Editing a nanobody against ribonuclease VapC

The target is the bacterial ribonuclease VapC: MNVVDTSGWLAYFAGEPNAKHFAPALQTPQELVVPTVTLYEVFKVVLRESSESAALQAVAAMQKGTVVDLSPKLALAASKLSLQHALPMADAIILATAQAFEATLWTQDAHFKGLDGVKYVVKK

The starting binder is a nanobody, numbered sequentially along its chain: QVQLQESGGGLVQAGGSLRLSCAGSGRLSDPDGLAWFRQAPGKEREFVSSINTLYDLIVYRDSVKGRFTIARDNAANAVYLQMNSLKPEDTAVYYCAARDLLRNKSYWGQGTQVTVSS

Structure prediction before any mutation:
Amino acid sequence: MNVVDTSGWLAYFAGEPNAKHFAPALQTPQELVVPTVTLYEVFKVVLRESSESAALQAVAAMQKGTVVDLSPKLALAASKLSLQHALPMADAIILATAQAFEATLWTQDAHFKGLDGVKYVVKK
Amino acid sequence: QVQLQESGGGLVQAGGSLRLSCAGSGRLSDPDGLAWFRQAPGKEREFVSSINTLYDLIVYRDSVKGRFTIARDNAANAVYLQMNSLKPEDTAVYYCAARDLLRNKSYWGQGTQVTVSS
């Protein structure tokens, strides 16, 4: 099971140097969990930096994975992680989602560096 | 104190079937997720299947989809993995895992050996 945060998705779509690091997780949609907050963040970034057509295409590709919403229990777990690790709200929700599925979190966001269950790569 | 115990492993010929069981004890009465993982010698532990109770979702590793079935028996406080059409590449130690999300804890069994001969 895999979760990729917003930084990993954007690196993949943009063909950034780290795209090859994220590709295995993103090309196995049967084992991919996508938090709804990640759809929000990717759509917003692509809409701002490109077009609505490109943003819709990006989120359509993301939805080949299993999309999961923020449940009440997941929200409580995310707020505990936010305080424990000094994570922004979106990052804490993404991490809590990965933990709920025993999934590996793939990221290039330094907020996650050194956390259990996280595969972090430095942004190139 | 929570303990998980796997059973049902063994030696089977390719094409055969096994049913793994995982029983829990202690305070783990309603986990947020139950999963099977496996590890072959010299390889990293890999995901096999899970039941997520927060979202009522069942997920399978792509290579076992259609051959393996995960099921939960709430009355027995147990989870099962029915493994059909077994292949030599399914040979591994199989681990049961349970997630308690609010306590931020995962519980692991000691594992059960599955060996598939050709």

All structures and outcomes here are computed predictions, not measurements.

Problem: How does the starting design respond to L57I in CDR2 with S106T in CDR3?

Solution: The mutant ranks worse, so the start remains the incumbent. Binder Leu57 lies against target Thr66 and Phe101, and binder Ser106 hydrogen-bonds to target Glu102. Both replacements branch near the backbone and may fit awkwardly, but the mutant cannot be placed reliably, and neither edit is isolated.

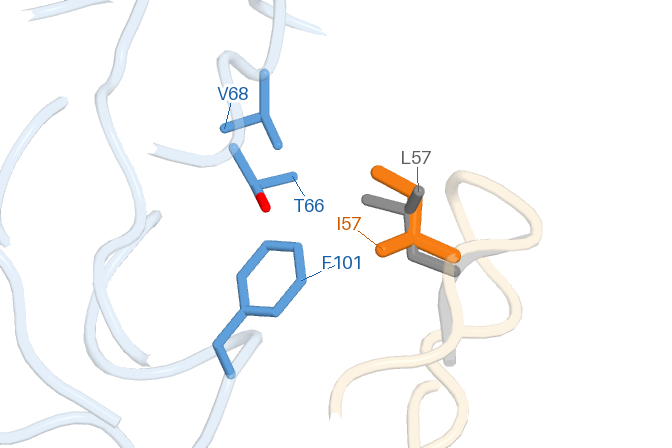
L57I beside target Thr66, Val68 and Phe101, with the old side chain gray, the new one orange and target residues blue. Only one of the repeated predictions is pictured each time, with dashes for its possible hydrogen bonds; only those that persist from model to model count as bonds in the text.

Problem: What follows from L101F with L102E in CDR3?

Solution: The pair is expected to reduce affinity and is dropped. Binder Leu101 touches target Leu74, Ala77, Gln99 and Ala100, while binder Leu102 touches target Lys73, Leu76 and Ala77. The mutant's position is uncertain, but added bulk or charge may disturb this helical patch.

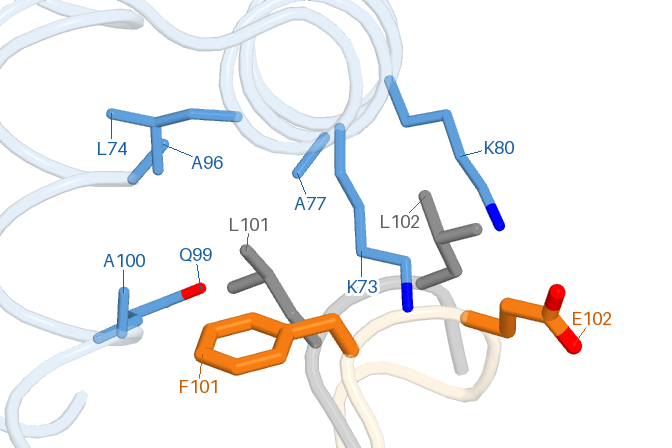
L101F and L102E, laid onto the earlier pose, with target residues including Leu74, Ala77 and Lys80.

Problem: How does N52Q in CDR2 fare alongside L102R in CDR3?

Solution: This is a predicted loss, and the incumbent stays. Binder Asn52 hydrogen-bonds to the backbone of target Ala100 and touches target Phe101. Glutamine may overreach, or arginine may be repelled by target Lys73 and Lys80. No dependable pose emerges to decide between them.

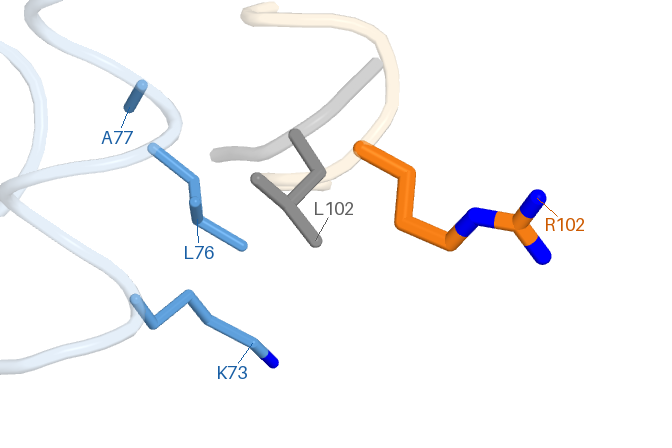
L102R, laid onto the earlier pose, with target Lys73, Leu76 and Ala77.

Problem: What does S106R in CDR3 do?

Solution: It is expected to enhance affinity and is carried forward. Serine's hydrogen bond to target Glu102 becomes a salt bridge. Binder Arg99 also pairs with that glutamate, and binder Phe47 comes against it. The charge pairing seems to outweigh binder Leu101 losing touch with target Leu74 and Ala77.

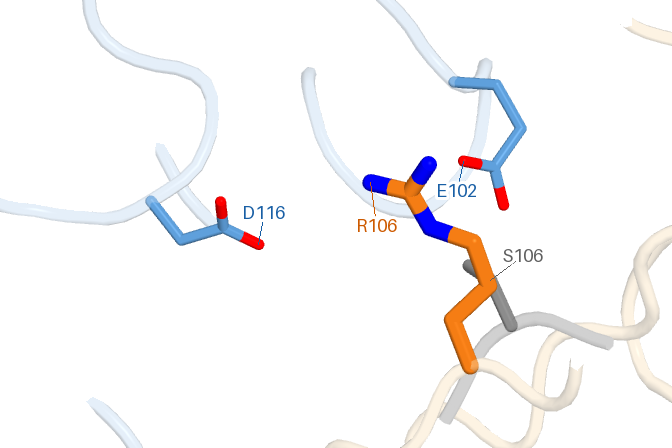
S106R with target Glu102 and Asp116.

Problem: How do V59T in CDR2 and L101S in CDR3 compare with the incumbent?

Solution: They bring a large predicted loss and are discarded. Binder Val59 rests on target Met1, and binder Leu101 on target Gln99 and Ala100. Both edits trade hydrocarbon for a hydroxyl, plausibly weakening these contacts, though the model settles on no clear arrangement.

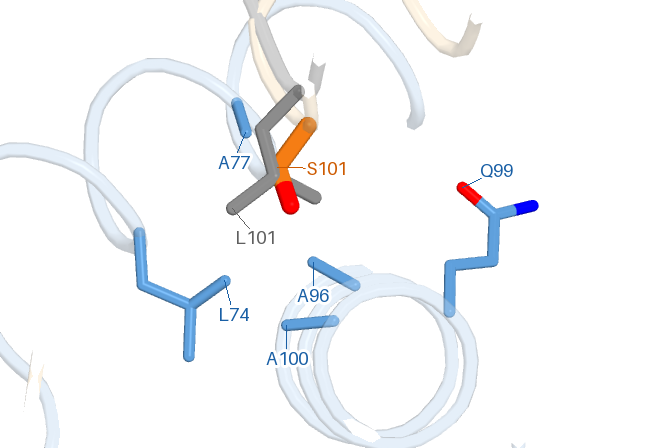
L101S with target residues including Ala77, Gln99 and Ala100.

Problem: What is the effect of Y55F in CDR2?

Solution: The mutant ranks far worse and is set aside. Binder Tyr55 nestles against target Val68, Ser71 and Phe101 and hydrogen-bonds to the backbone of target Asp69. Phenylalanine lacks only the hydroxyl, yet the pose becomes uncertain, suggesting that this group helps anchor the loop.

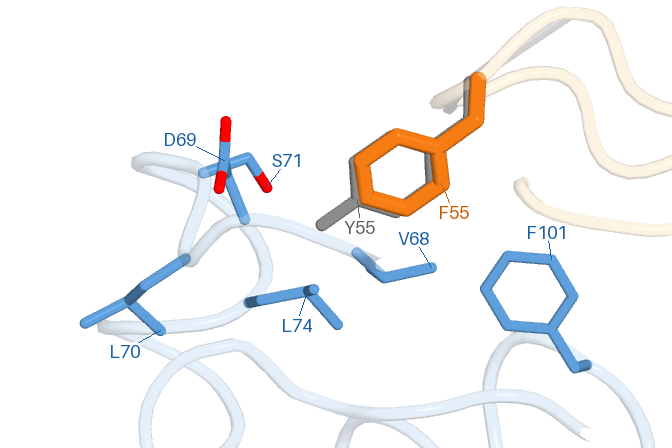
Y55F with target residues including Val68, Asp69, Ser71 and Phe101.

Problem: Where does D32S in CDR1 rank?

Solution: It ranks worse, so aspartate stays. Binder Asp32 forms a salt bridge with target Lys73. Neutral serine cannot supply that pairing, a likely explanation, although the mutant's placement is unreliable.

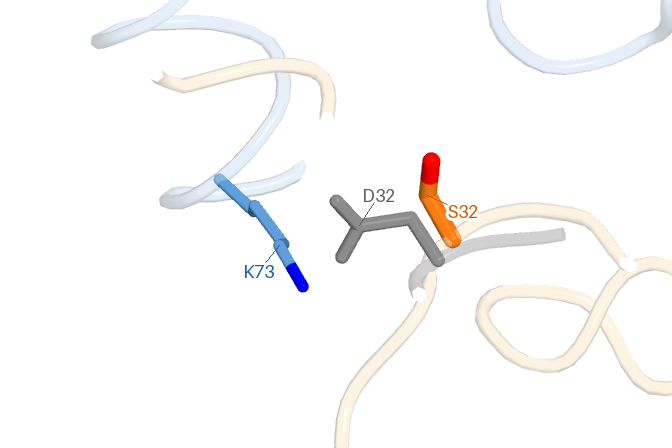
D32S with target Lys73.

Problem: What happens with Y55Q in CDR2?

Solution: It is predicted to diminish binding sharply and is not kept. Glutamine can hydrogen-bond but has no ring to lay against target Val68 and Phe101. No trustworthy pose results, so polarity alone appears insufficient.

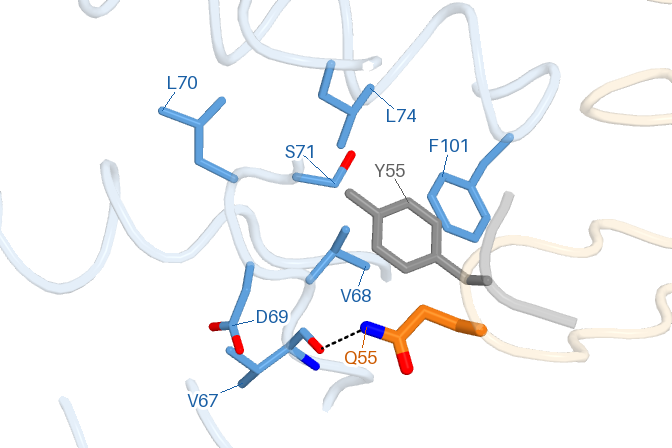
Y55Q with target residues including Val68, Asp69, Ser71 and Phe101.

Problem: How does the incumbent take L54T in CDR2 with R99N in CDR3?

Solution: The mutant ranks far worse and is dropped. Binder Leu54 contacts target Lys73 and Leu74, while binder Arg99 touches target Gln99 and pairs with target Glu102. Both side chains shorten and a charge disappears. Either edit could be responsible, and the resulting pose is doubtful.

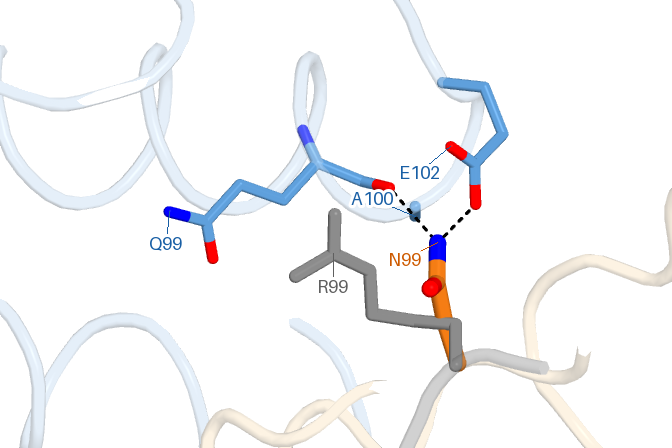
R99N with target Gln99, Ala100 and Glu102.

Problem: What does S50E in CDR2 change?

Solution: It is expected to reduce affinity, leaving the incumbent in place. Binder Ser50 only grazes target Phe101. Glutamate puts a negative charge near target Glu102, probably causing repulsion. Binder Asn104 also loses its hydrogen bond to target Gln84.

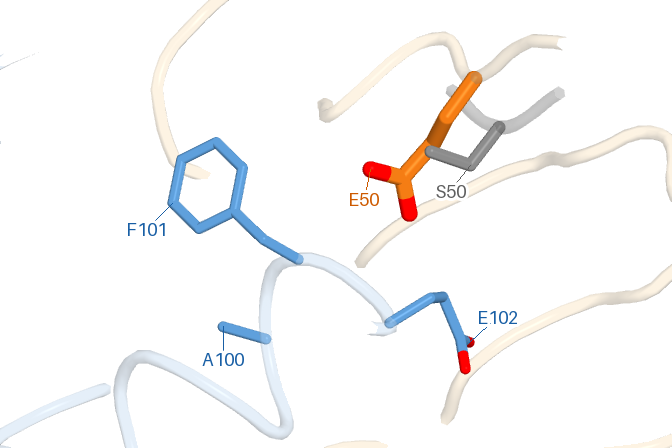
S50E with target Ala100, Phe101 and Glu102.

Problem: What comes of G33V in CDR1 with K105E in CDR3?

Solution: The pair gives a predicted gain, and both edits are kept. Binder Val33 reaches target Ala100, where glycine made no lasting contact. Neither residue at binder position 105 engages the target consistently. Binder Asn52 loses contact with target Phe101, and binder Asp32 sits less snugly against target Lys73. The new nonpolar contact may help, but neither edit is tested alone.

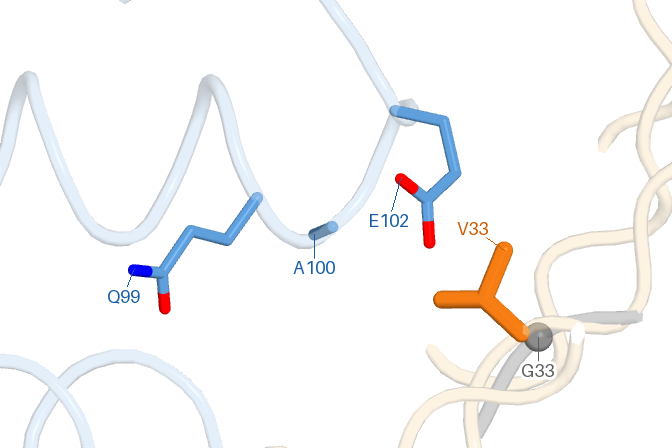
G33V with target Gln99, Ala100 and Glu102.

Problem: How does L57K in CDR2 fare?

Solution: It ranks better and becomes the incumbent. Lysine lies against target Phe101 just as leucine does. Its long hydrocarbon stem can serve that purpose, but the unchanged contacts do not explain the gain.

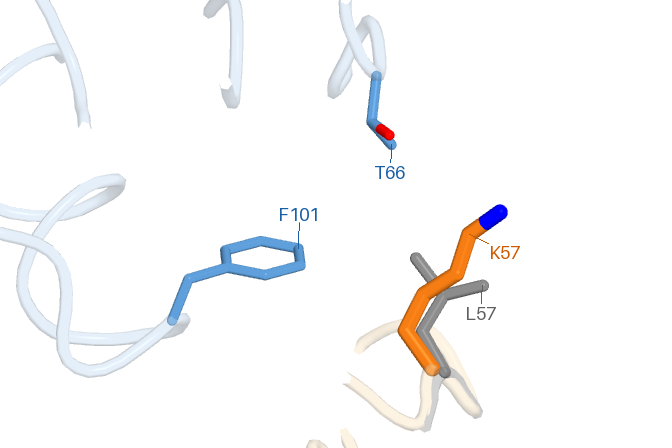
L57K with target Thr66 and Phe101.

Problem: What is the result of N104L in CDR3?

Solution: It is predicted to boost binding and is carried forward. Asparagine's hydrogen bond to target Gln84 gives way to leucine resting against target Lys80 and Leu81. Covering this helical surface with hydrocarbon appears to be worth more than the polar contact.

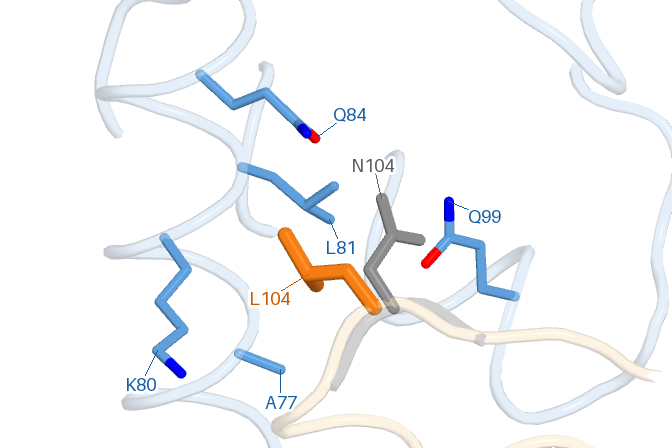
N104L with target residues including Lys80, Leu81 and Gln84.

Problem: What does Y55N in CDR2 do?

Solution: It is expected to reduce affinity greatly, so tyrosine stays. In the incumbent, binder Tyr55 keeps its earlier contacts and also hydrogen-bonds to target Ser71. Asparagine holds none of these steadily. Binder Asp32 moves closer against target Lys73, but binder Glu44 loses its salt bridge to target Lys119. All three replacements suggest that position 55 needs both ring and hydroxyl.

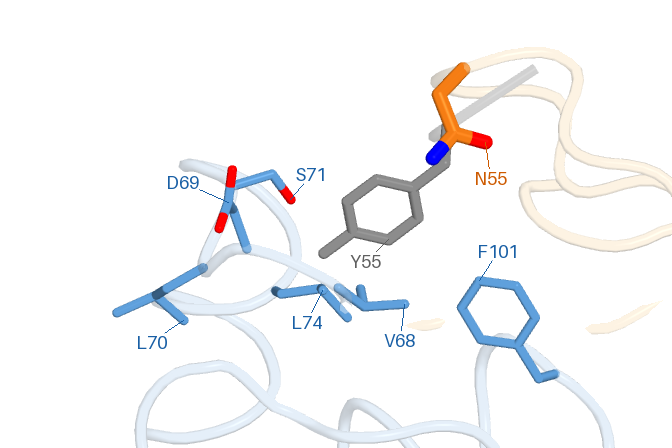
Y55N with target residues including Val68, Asp69, Ser71 and Phe101.

Problem: How does S50Y in CDR2 compare with the incumbent?

Solution: It is a large predicted loss and is discarded. The tyrosine reaches target Met1 and Phe101, hydrogen-bonding to the latter's backbone, and binder Tyr55 gains a bond to the backbone of target Ser71. However, binder framework residues Glu44, Phe47 and Asp62 lose their links to target Lys119, Glu102 and Glu31, respectively. The bulky ring may push the framework away.

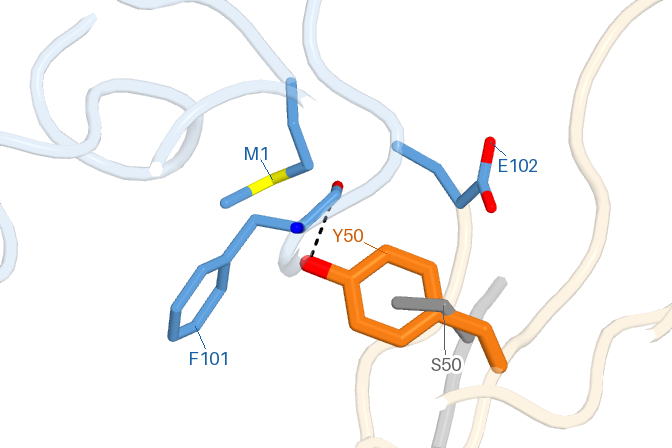
S50Y with target Met1, Phe101 and Glu102.

Problem: What follows from V59Y in CDR2 with L102F in CDR3?

Solution: The mutant ranks far worse, and the incumbent stands. Binder Tyr59 retains target Met1 and adds target Phe101, which binder Lys57 no longer touches. Binder Phe102 lies against target Leu76 and Lys80 and keeps its backbone hydrogen bond to Lys80, but gives up target Lys73 and Ala77. Binder Asp32 gains contact with Lys73. Either ring may be too bulky for its site.

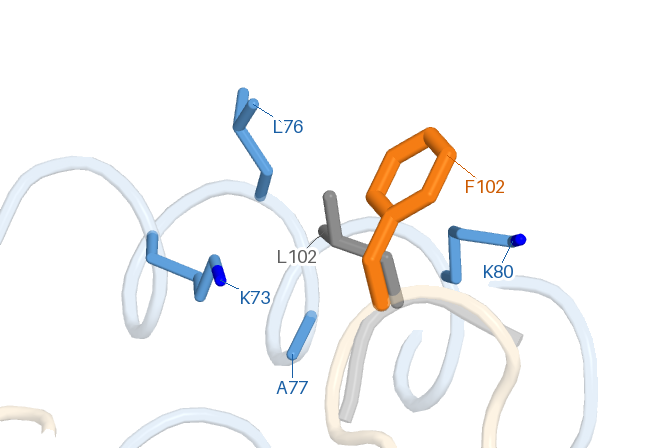
L102F with target Lys73, Leu76, Ala77 and Lys80.

The best design carries G33V, L57K, N104L, K105E and S106R, and ranks far better than the start, with a confidently predicted interface: QVQLQESGGGLVQAGGSLRLSCAGSGRLSDPDVLAWFRQAPGKEREFVSSINTLYDKIVYRDSVKGRFTIARDNAANAVYLQMNSLKPEDTAVYYCAARDLLRLERYWGQGTQVTVSS

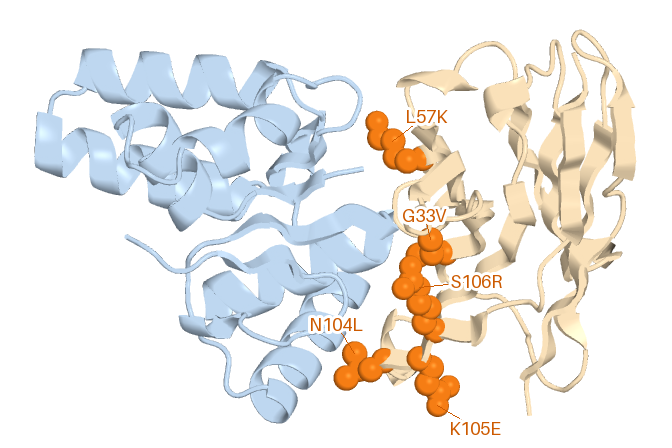
The final complex, with the target pale blue, the binder pale orange and side chains that differ from the start as orange spheres.

The predictions favor a binder that complements the target's charges, with arginines at binder positions 99 and 106 facing target Glu102, and aspartate at binder position 32 facing target Lys73. They strongly favor binder Tyr55, which combines an aromatic ring with hydrogen bonding beside target Val68, Asp69, Ser71 and Phe101.

Along the target's helices, they favor leucine at binder position 104 and, on evidence from paired edits, leucines at 54, 101 and 102 and valine at 33. Binder Asn52 and Val59 appear worth keeping, lysine suits position 57, and small serine suits position 50. They disfavor replacing Tyr55, adding negative charge near target Glu102, and introducing large rings that gain local contacts at the expense of those elsewhere.